Mutating a minibinder against a Gossypium repeat protein

The target was the pentacotripeptide-repeat region of a PRORP domain-containing protein from Gossypium.

Target sequence: MLKGLCKTGNTGRAVRFLRLMESRGYEPNIVAYNTILDCLCKNGLLKEALDLFSEVKVKGIRPDIFTYTCLIHGMCFGPAGGGNKAFE

Starting binder sequence: MRRIVRRFLSRFRGSPRKRARRMLRRFILIAEDMIETLRERGGREEERWARMMEELIREARRILN

Predicted complex (target, then binder):
């Protein structure tokens, strides 16, 4: 579900789905956050990805290697085929 | 990962401007957090990644200096 939304560029729907999970009593895990972080980074939304990463840390959810790899890739390349607008 | 980061760092050589310096400092902060987290887990692979990231941080700091 989340991966399909991210592939179509529906980052807003992916984030809303994450919030829906929380409202239904499901605690999102690092896999769910990683999916959204990857989506945000690939769509050039680095500020939003960093904000979400801050949420992960505040909640005490432990990042993994994939988490940091997504963020670093987002900083280094931004979205596929384009520069990283977050530099500006 | 090493190649990707080094290509990224090469963009900042030659006395980067204020905005570019801010992004480089952001990179360092994220990489330092990664190292801390990886070392808390204590695995062999995690330590290898941590050592790689330390090397890349040193390269980034040289650019800032």

All structures and changes in binding described here were computed predictions, not measurements.

1. The first candidate carried R7M, at a position in the binder's first helix that had no stable contact with the target. It was about level with the starting design by the score, so the start remained the baseline. M7 found no steady partner either, which probably explained why removing the charge mattered little.

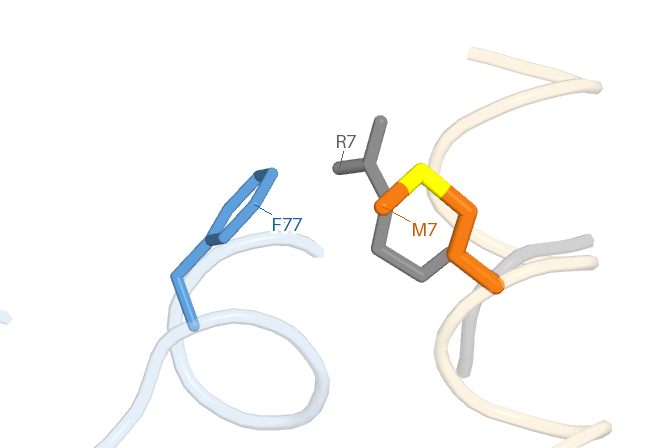
R7M near target F77, with the old side chain in gray, the new one in orange and the target in blue. Each close-up shows one of several predicted models, with close polar atoms joined by dashes; only those that persist from model to model count as bonds in the text.

2. Next came T37I+L38W+W49M+M53L, in the second and third helices. Binder T37 had hydrogen-bonded to target Y68, while L38 lay against target I65, W49 grazed T69 and M53 rested on I72. The set was predicted to impair binding severely. I37 touched target I65 and Y68, W38 hardly reached I65, M49 had no steady partner and L53 stayed on I72. The binder shifted, and its M1 lost target T69, I72 and H73. The bulky W38 may have fitted poorly, but no mutation was tested alone.

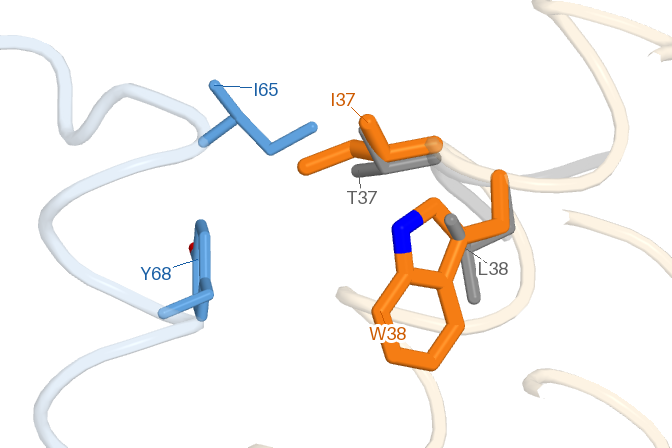
T37I and L38W beside target I65 and Y68, with the old binder laid onto the new pose.

3. I4M+R26K+I30E altered binder I4, which touched target H73, C76 and F77; R26, which lay on target L50; and I30, which sat against target F53, L71 and M75. The candidate was far inferior by the score and could not be placed reliably on the target. A plausible cause was I30E, since burying a carboxylate among nonpolar side chains strips away its water without supplying a polar partner.

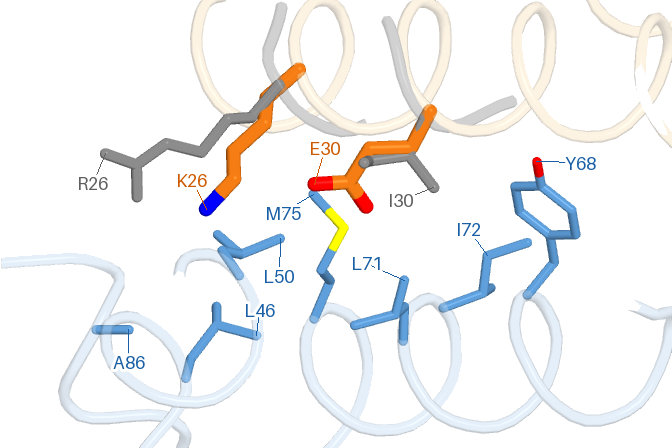
I30E and R26K, laid onto the earlier pose, near target residues including L50, L71 and M75.

4. R22K exchanged one positive side chain for another at a second-helix position with no lasting target contact. Predicted binding was essentially unchanged, and the baseline stood. The lysine also stayed free of the target, so the swap probably had little to affect.

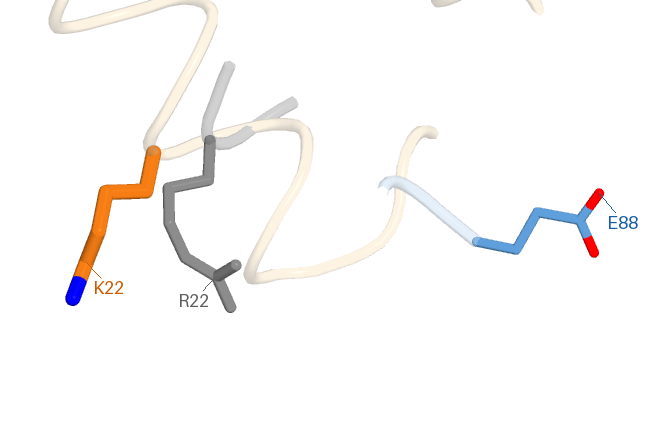
R22K with target E88.

5. In the first helix, F8M replaced a ring that lay against target M75, C76 and F87. This mutation was predicted to improve binding, and it entered the baseline. M8 packed against only C76 of those residues, so added contact did not explain the gain. A flexible, unbranched side chain may have settled on this surface more easily than a rigid ring.

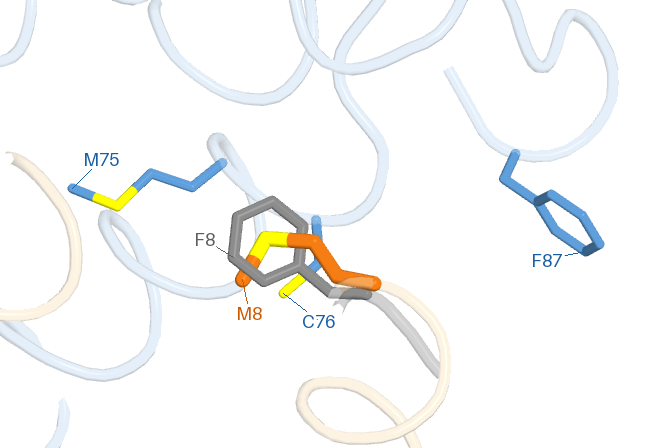
F8M beside target M75, C76 and F87.

6. M1F changed the binder's N-terminal residue, which rested on target T69, I72 and H73. By the score, the candidate was inferior to the baseline. F1 kept T69 and I72 but lost H73, while binder I30 gained target I72. Methionine perhaps followed the contour of this target helix better than phenylalanine could.

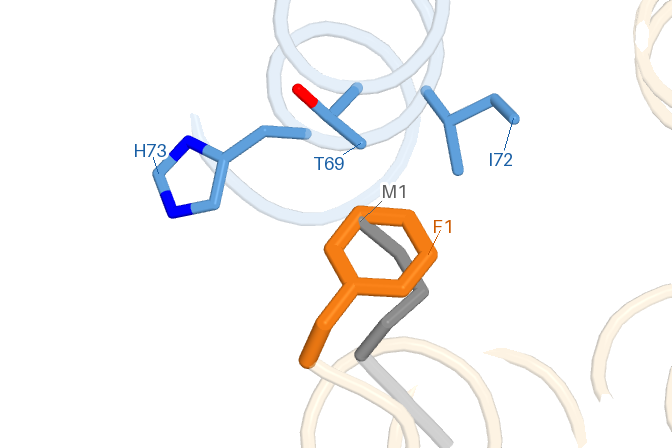
M1F beside target T69, I72 and H73.

7. M8Y+R11T+R26V+M34I spanned two helices. Binder M8 had touched target C76, R11 had brushed C76, G81 and G82, R26 had lain on L50 and M75, and M34 on Y68. A large impairment of binding was predicted. Y8 added packing on target M75 and G81 and a hydrogen bond to the G81 backbone, T11 grazed G83, V26 kept the old partners and I34 added I72. Elsewhere, binder M1 lost target H73, I30 lost F53, and D33 lost its hydrogen bond to Y68. The local gains may have come at the expense of the overall fit.

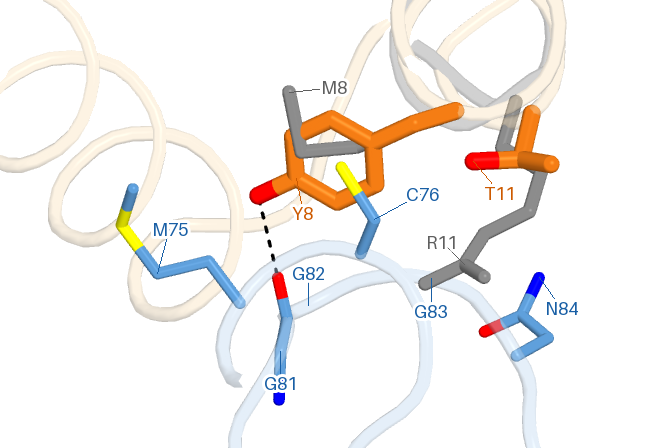
M8Y and R11T near target M75, C76 and G81 through N84.

8. I30L+D33E+M34F changed the middle of the second helix. Binder I30 had contacted target L50, F53, L71 and M75, D33 had formed a salt bridge with K57 and a hydrogen bond to Y68, and M34 had leaned on Y68. The combination proved far inferior by the score. L30 traded target L50 for Y68, E33 kept both polar links, and F34 reached I65, Y68 and I72. Binder T37 lost its hydrogen bond to target Y68, amid other gains and losses, but the contacts gave no clear reason for so large a drop.

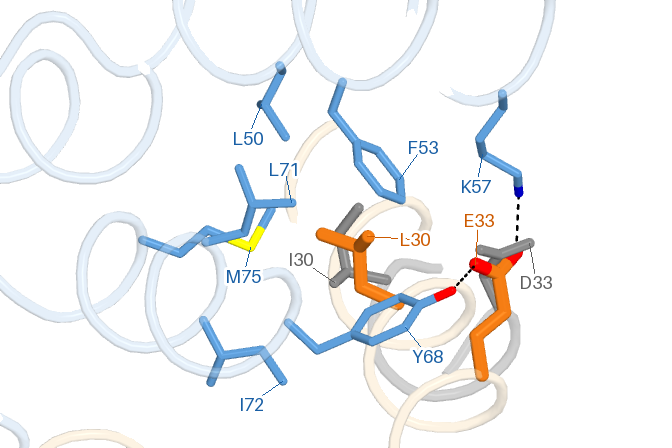
I30L and D33E among target residues including F53, K57, Y68 and L71.

9. In M1L+I4L+M53D, the old binder residues were M1 on target T69, I72 and H73, I4 on H73, C76 and F77, and M53 at the edge of I72. Binding was predicted to be greatly impaired. L1 lost target H73, L4 kept the same neighbors, and D53 made no stable contact. Aspartate favors helices poorly and brought a charge near a nonpolar surface, making it a likely, though unproven, cause.

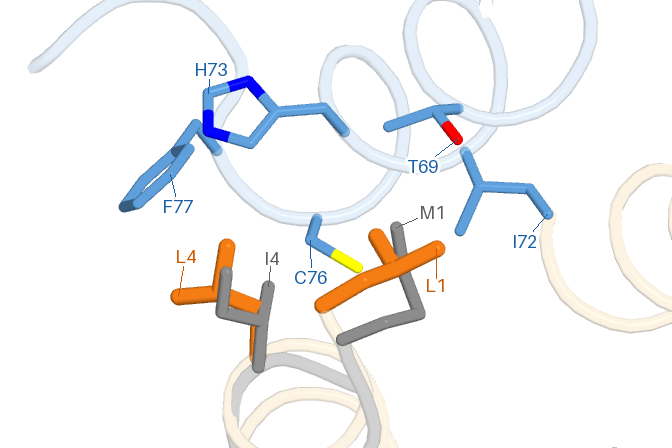
M1L and I4L beside target T69, I72, H73, C76 and F77.

10. M34L+E40P+M53I replaced binder M34, which lay on target Y68; E40, which paired with target R62; and M53, which skimmed target I72. The score placed this candidate far below the baseline. L34 touched target I65 and Y68, but P40 and I53 had no steady partners. The binder moved, and its D33 lost the hydrogen bond to target Y68. Besides removing a salt bridge, proline may have distorted the second helix, because it lacks the backbone hydrogen needed for helical bonding.

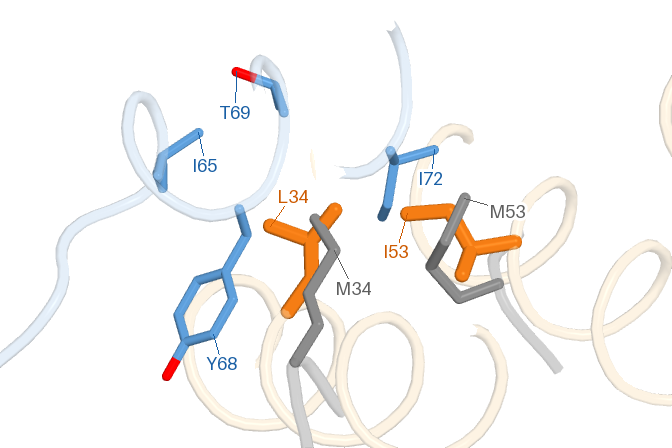
M34L and M53I near target I65, Y68, T69 and I72.

11. M34F was then tried alone, at the methionine that rested on target Y68. It was neither superior nor inferior by the score and was not kept. The ring spread across target I65, Y68, T69 and I72, while binder I30 lost target L50 and binder W49 lost target I65. These changes may have offset each other.

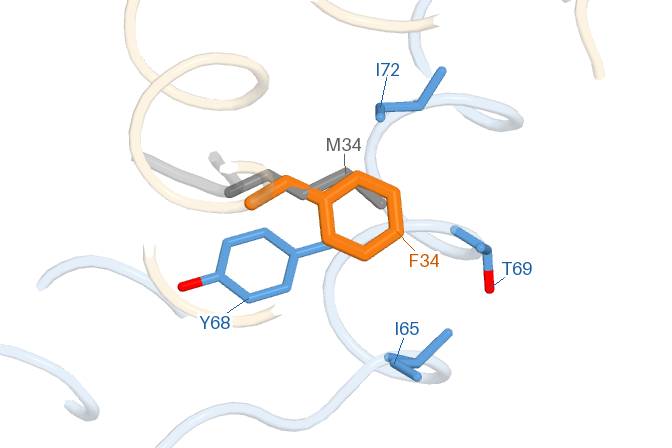
M34F beside target I65, Y68, T69 and I72.

12. R7L+R11M+D33S+T37G involved two binder arginines that only brushed the target, R7 at F77 and R11 at C76, G81 and G82. Binder D33 and T37 had both hydrogen-bonded to target Y68, and D33 had also paired with K57. The mutations were predicted to impair binding sharply, and no dependable model of the complex emerged. Smaller side chains probably gave target K57 and Y68 less to hold, and glycine may also have loosened the helix.

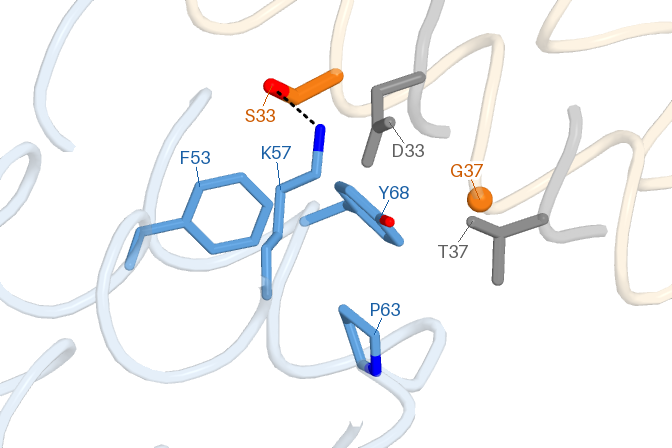
D33S and T37G with target F53, K57, P63 and Y68.

13. F12L trimmed a first-helix residue that had no stable target contact in the baseline. The candidate scored about the same and was not adopted. L12 also stayed clear of the target, suggesting that the interface did not need a ring here.

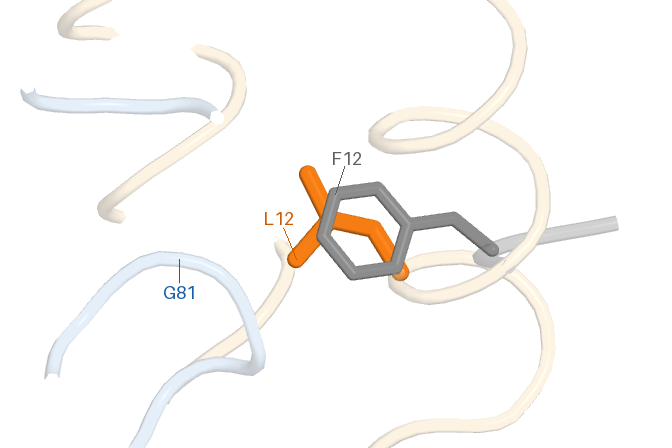
F12L with target G81.

14. R26I+D33E+M34F changed binder R26, which lay on target L50 and M75; D33, which bonded to target K57 and Y68; and M34, which also touched Y68. This candidate was superior by the score and became the baseline. I26 and E33 preserved their predecessors' contacts, and F34 covered target I65, Y68, T69 and I72. Binder V5 gained target C76 and I30 traded L50 for I72, although M1 lost H73 and T37 lost its hydrogen bond to Y68. Candidate 8 had shared D33E+M34F, so the contrast lay in having R26I instead of I30L. Isoleucine plausibly suited the nonpolar target L50 and M75 better than charged arginine did.

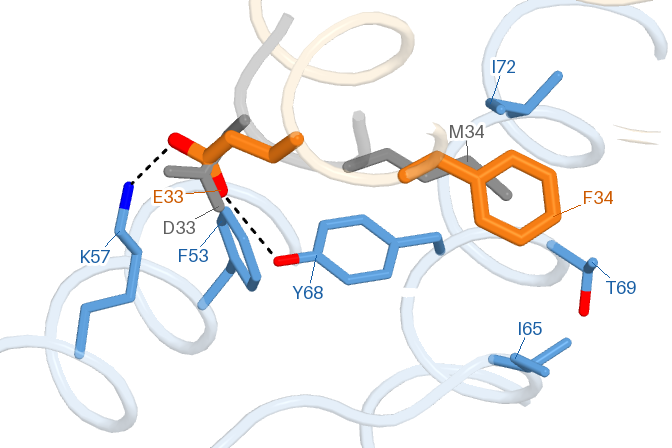
D33E and M34F among target residues including K57, I65, Y68 and I72.

15. M8F+R22E+I26Y+E33S followed. Binder M8 had contacted target M75 and C76, R22 had no steady partner, I26 had touched L50 and M75, and E33 had bonded to K57 and Y68. The prediction was for impaired binding. F8 kept the same neighbors and E22 remained free, but Y26 lost target M75, and S33 replaced the K57 salt bridge with a hydrogen bond. Binder F27 and I30 also lost target I72. Both the missing charge pair and the poorer nonpolar fit could have contributed.

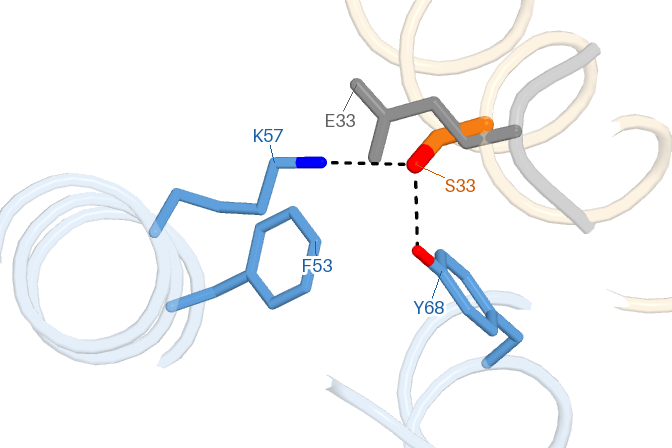
E33S beside target F53, K57 and Y68.

16. I4V+E40D+E46D shortened three binder side chains: I4 on target H73, C76 and F77, E40 paired with R62, and E46 at the fringe of I65. Predicted binding hardly moved, and the baseline was retained. V4 lost target H73, and neither aspartate made a lasting contact. The salt bridge to target R62 therefore seemed dispensable, as exposed charge pairs often are.

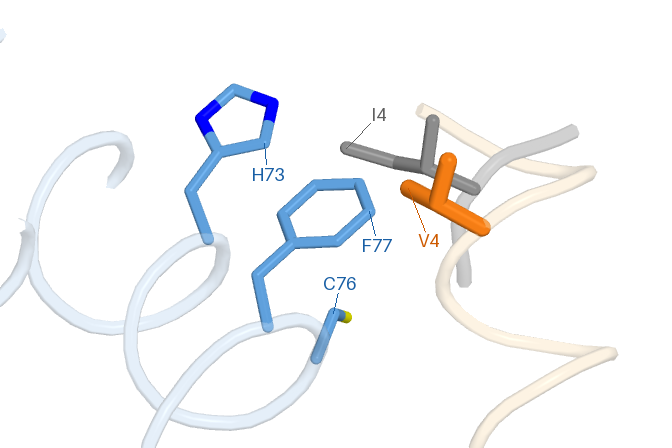
I4V beside target H73, C76 and F77.

17. I4A cut the same isoleucine, which touched target H73, C76 and F77, down to a methyl side chain. The candidate was comparable by the score, leaving the baseline in place. A4 reached only target C76, which suggested that contact with H73 and F77 from this position added little.

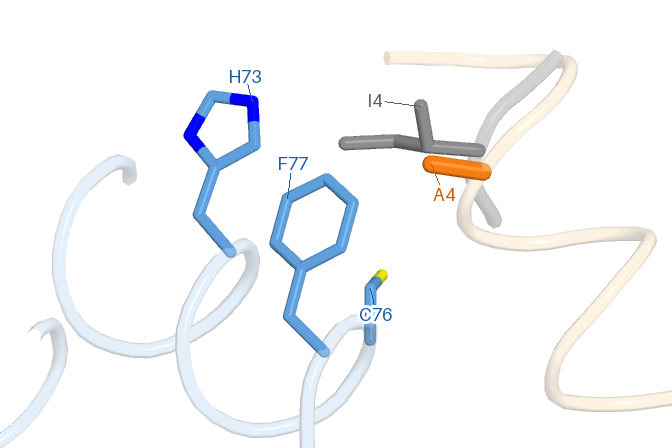
I4A beside target H73, C76 and F77.

18. I4A+I30L+T37V+W49M involved all three helices. Binder I4 had touched target H73, C76 and F77, I30 had lain on L71 and I72, T37 had rested on Y68, and W49 had no stable contact. Together the mutations were predicted to improve binding, and all were carried forward. A4 kept target C76, L30 met F53, Y68 and L71, and V37 reached D64, I65 and Y68. M49 stayed free, and binder F34 lost target T69. With the T37 hydrogen bond already gone, the similarly shaped but nonpolar valine may have fitted better, though its effect was not isolated. I30L and W49M had each appeared in a far inferior candidate, so the accompanying mutations evidently mattered.

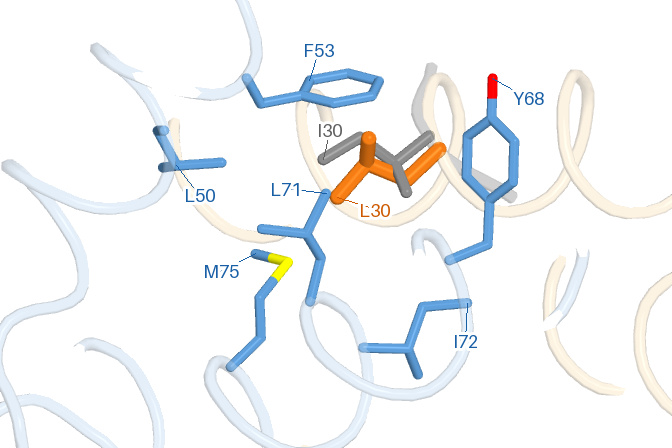
I30L among target residues including F53, Y68, L71 and I72.

Candidate 18 was the best design overall and was far superior to the start by the score. It carried I4A+F8M+R26I+I30L+D33E+M34F+T37V+W49M, and its interface was modelled with confidence.

Final binder sequence: MRRAVRRMLSRFRGSPRKRARRMLRIFILLAEEFIEVLRERGGREEERMARMMEELIREARRILN

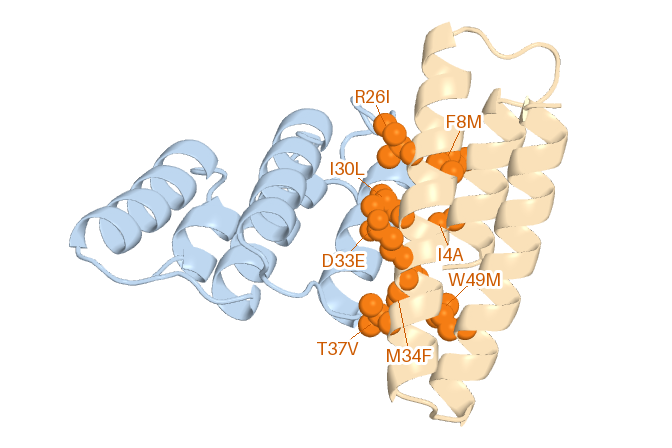
The whole final complex, with the target in pale blue, the binder in pale orange and the side chains that differ from the start as orange spheres.

For this target, the predictions favored a largely nonpolar face on the binder's second helix. Binder M23, I26, F27 and L30 covered target L46, L50, F53, L71, I72 and M75, while F34, V37 and L38 gathered around target I65 and Y68. The best combination had aliphatic side chains at binder positions 26, 30 and 37 and a ring at 34, although the ring alone brought no gain. Every baseline also kept an acidic residue at 33, linked to target K57 and Y68.

Toward the binder's N terminus, single mutations favored methionine over phenylalanine at position 1, against target T69, I72 and H73, and at position 8, against target M75 and C76. A small side chain sufficed at binder position 4, and positions 7, 12 and 22 tolerated the single changes tried. The predictions disfavored candidates with a negative charge at 30 or 53, serine at 33, tryptophan at 38, or glycine or proline in the second helix, though each of these was seen only alongside other mutations.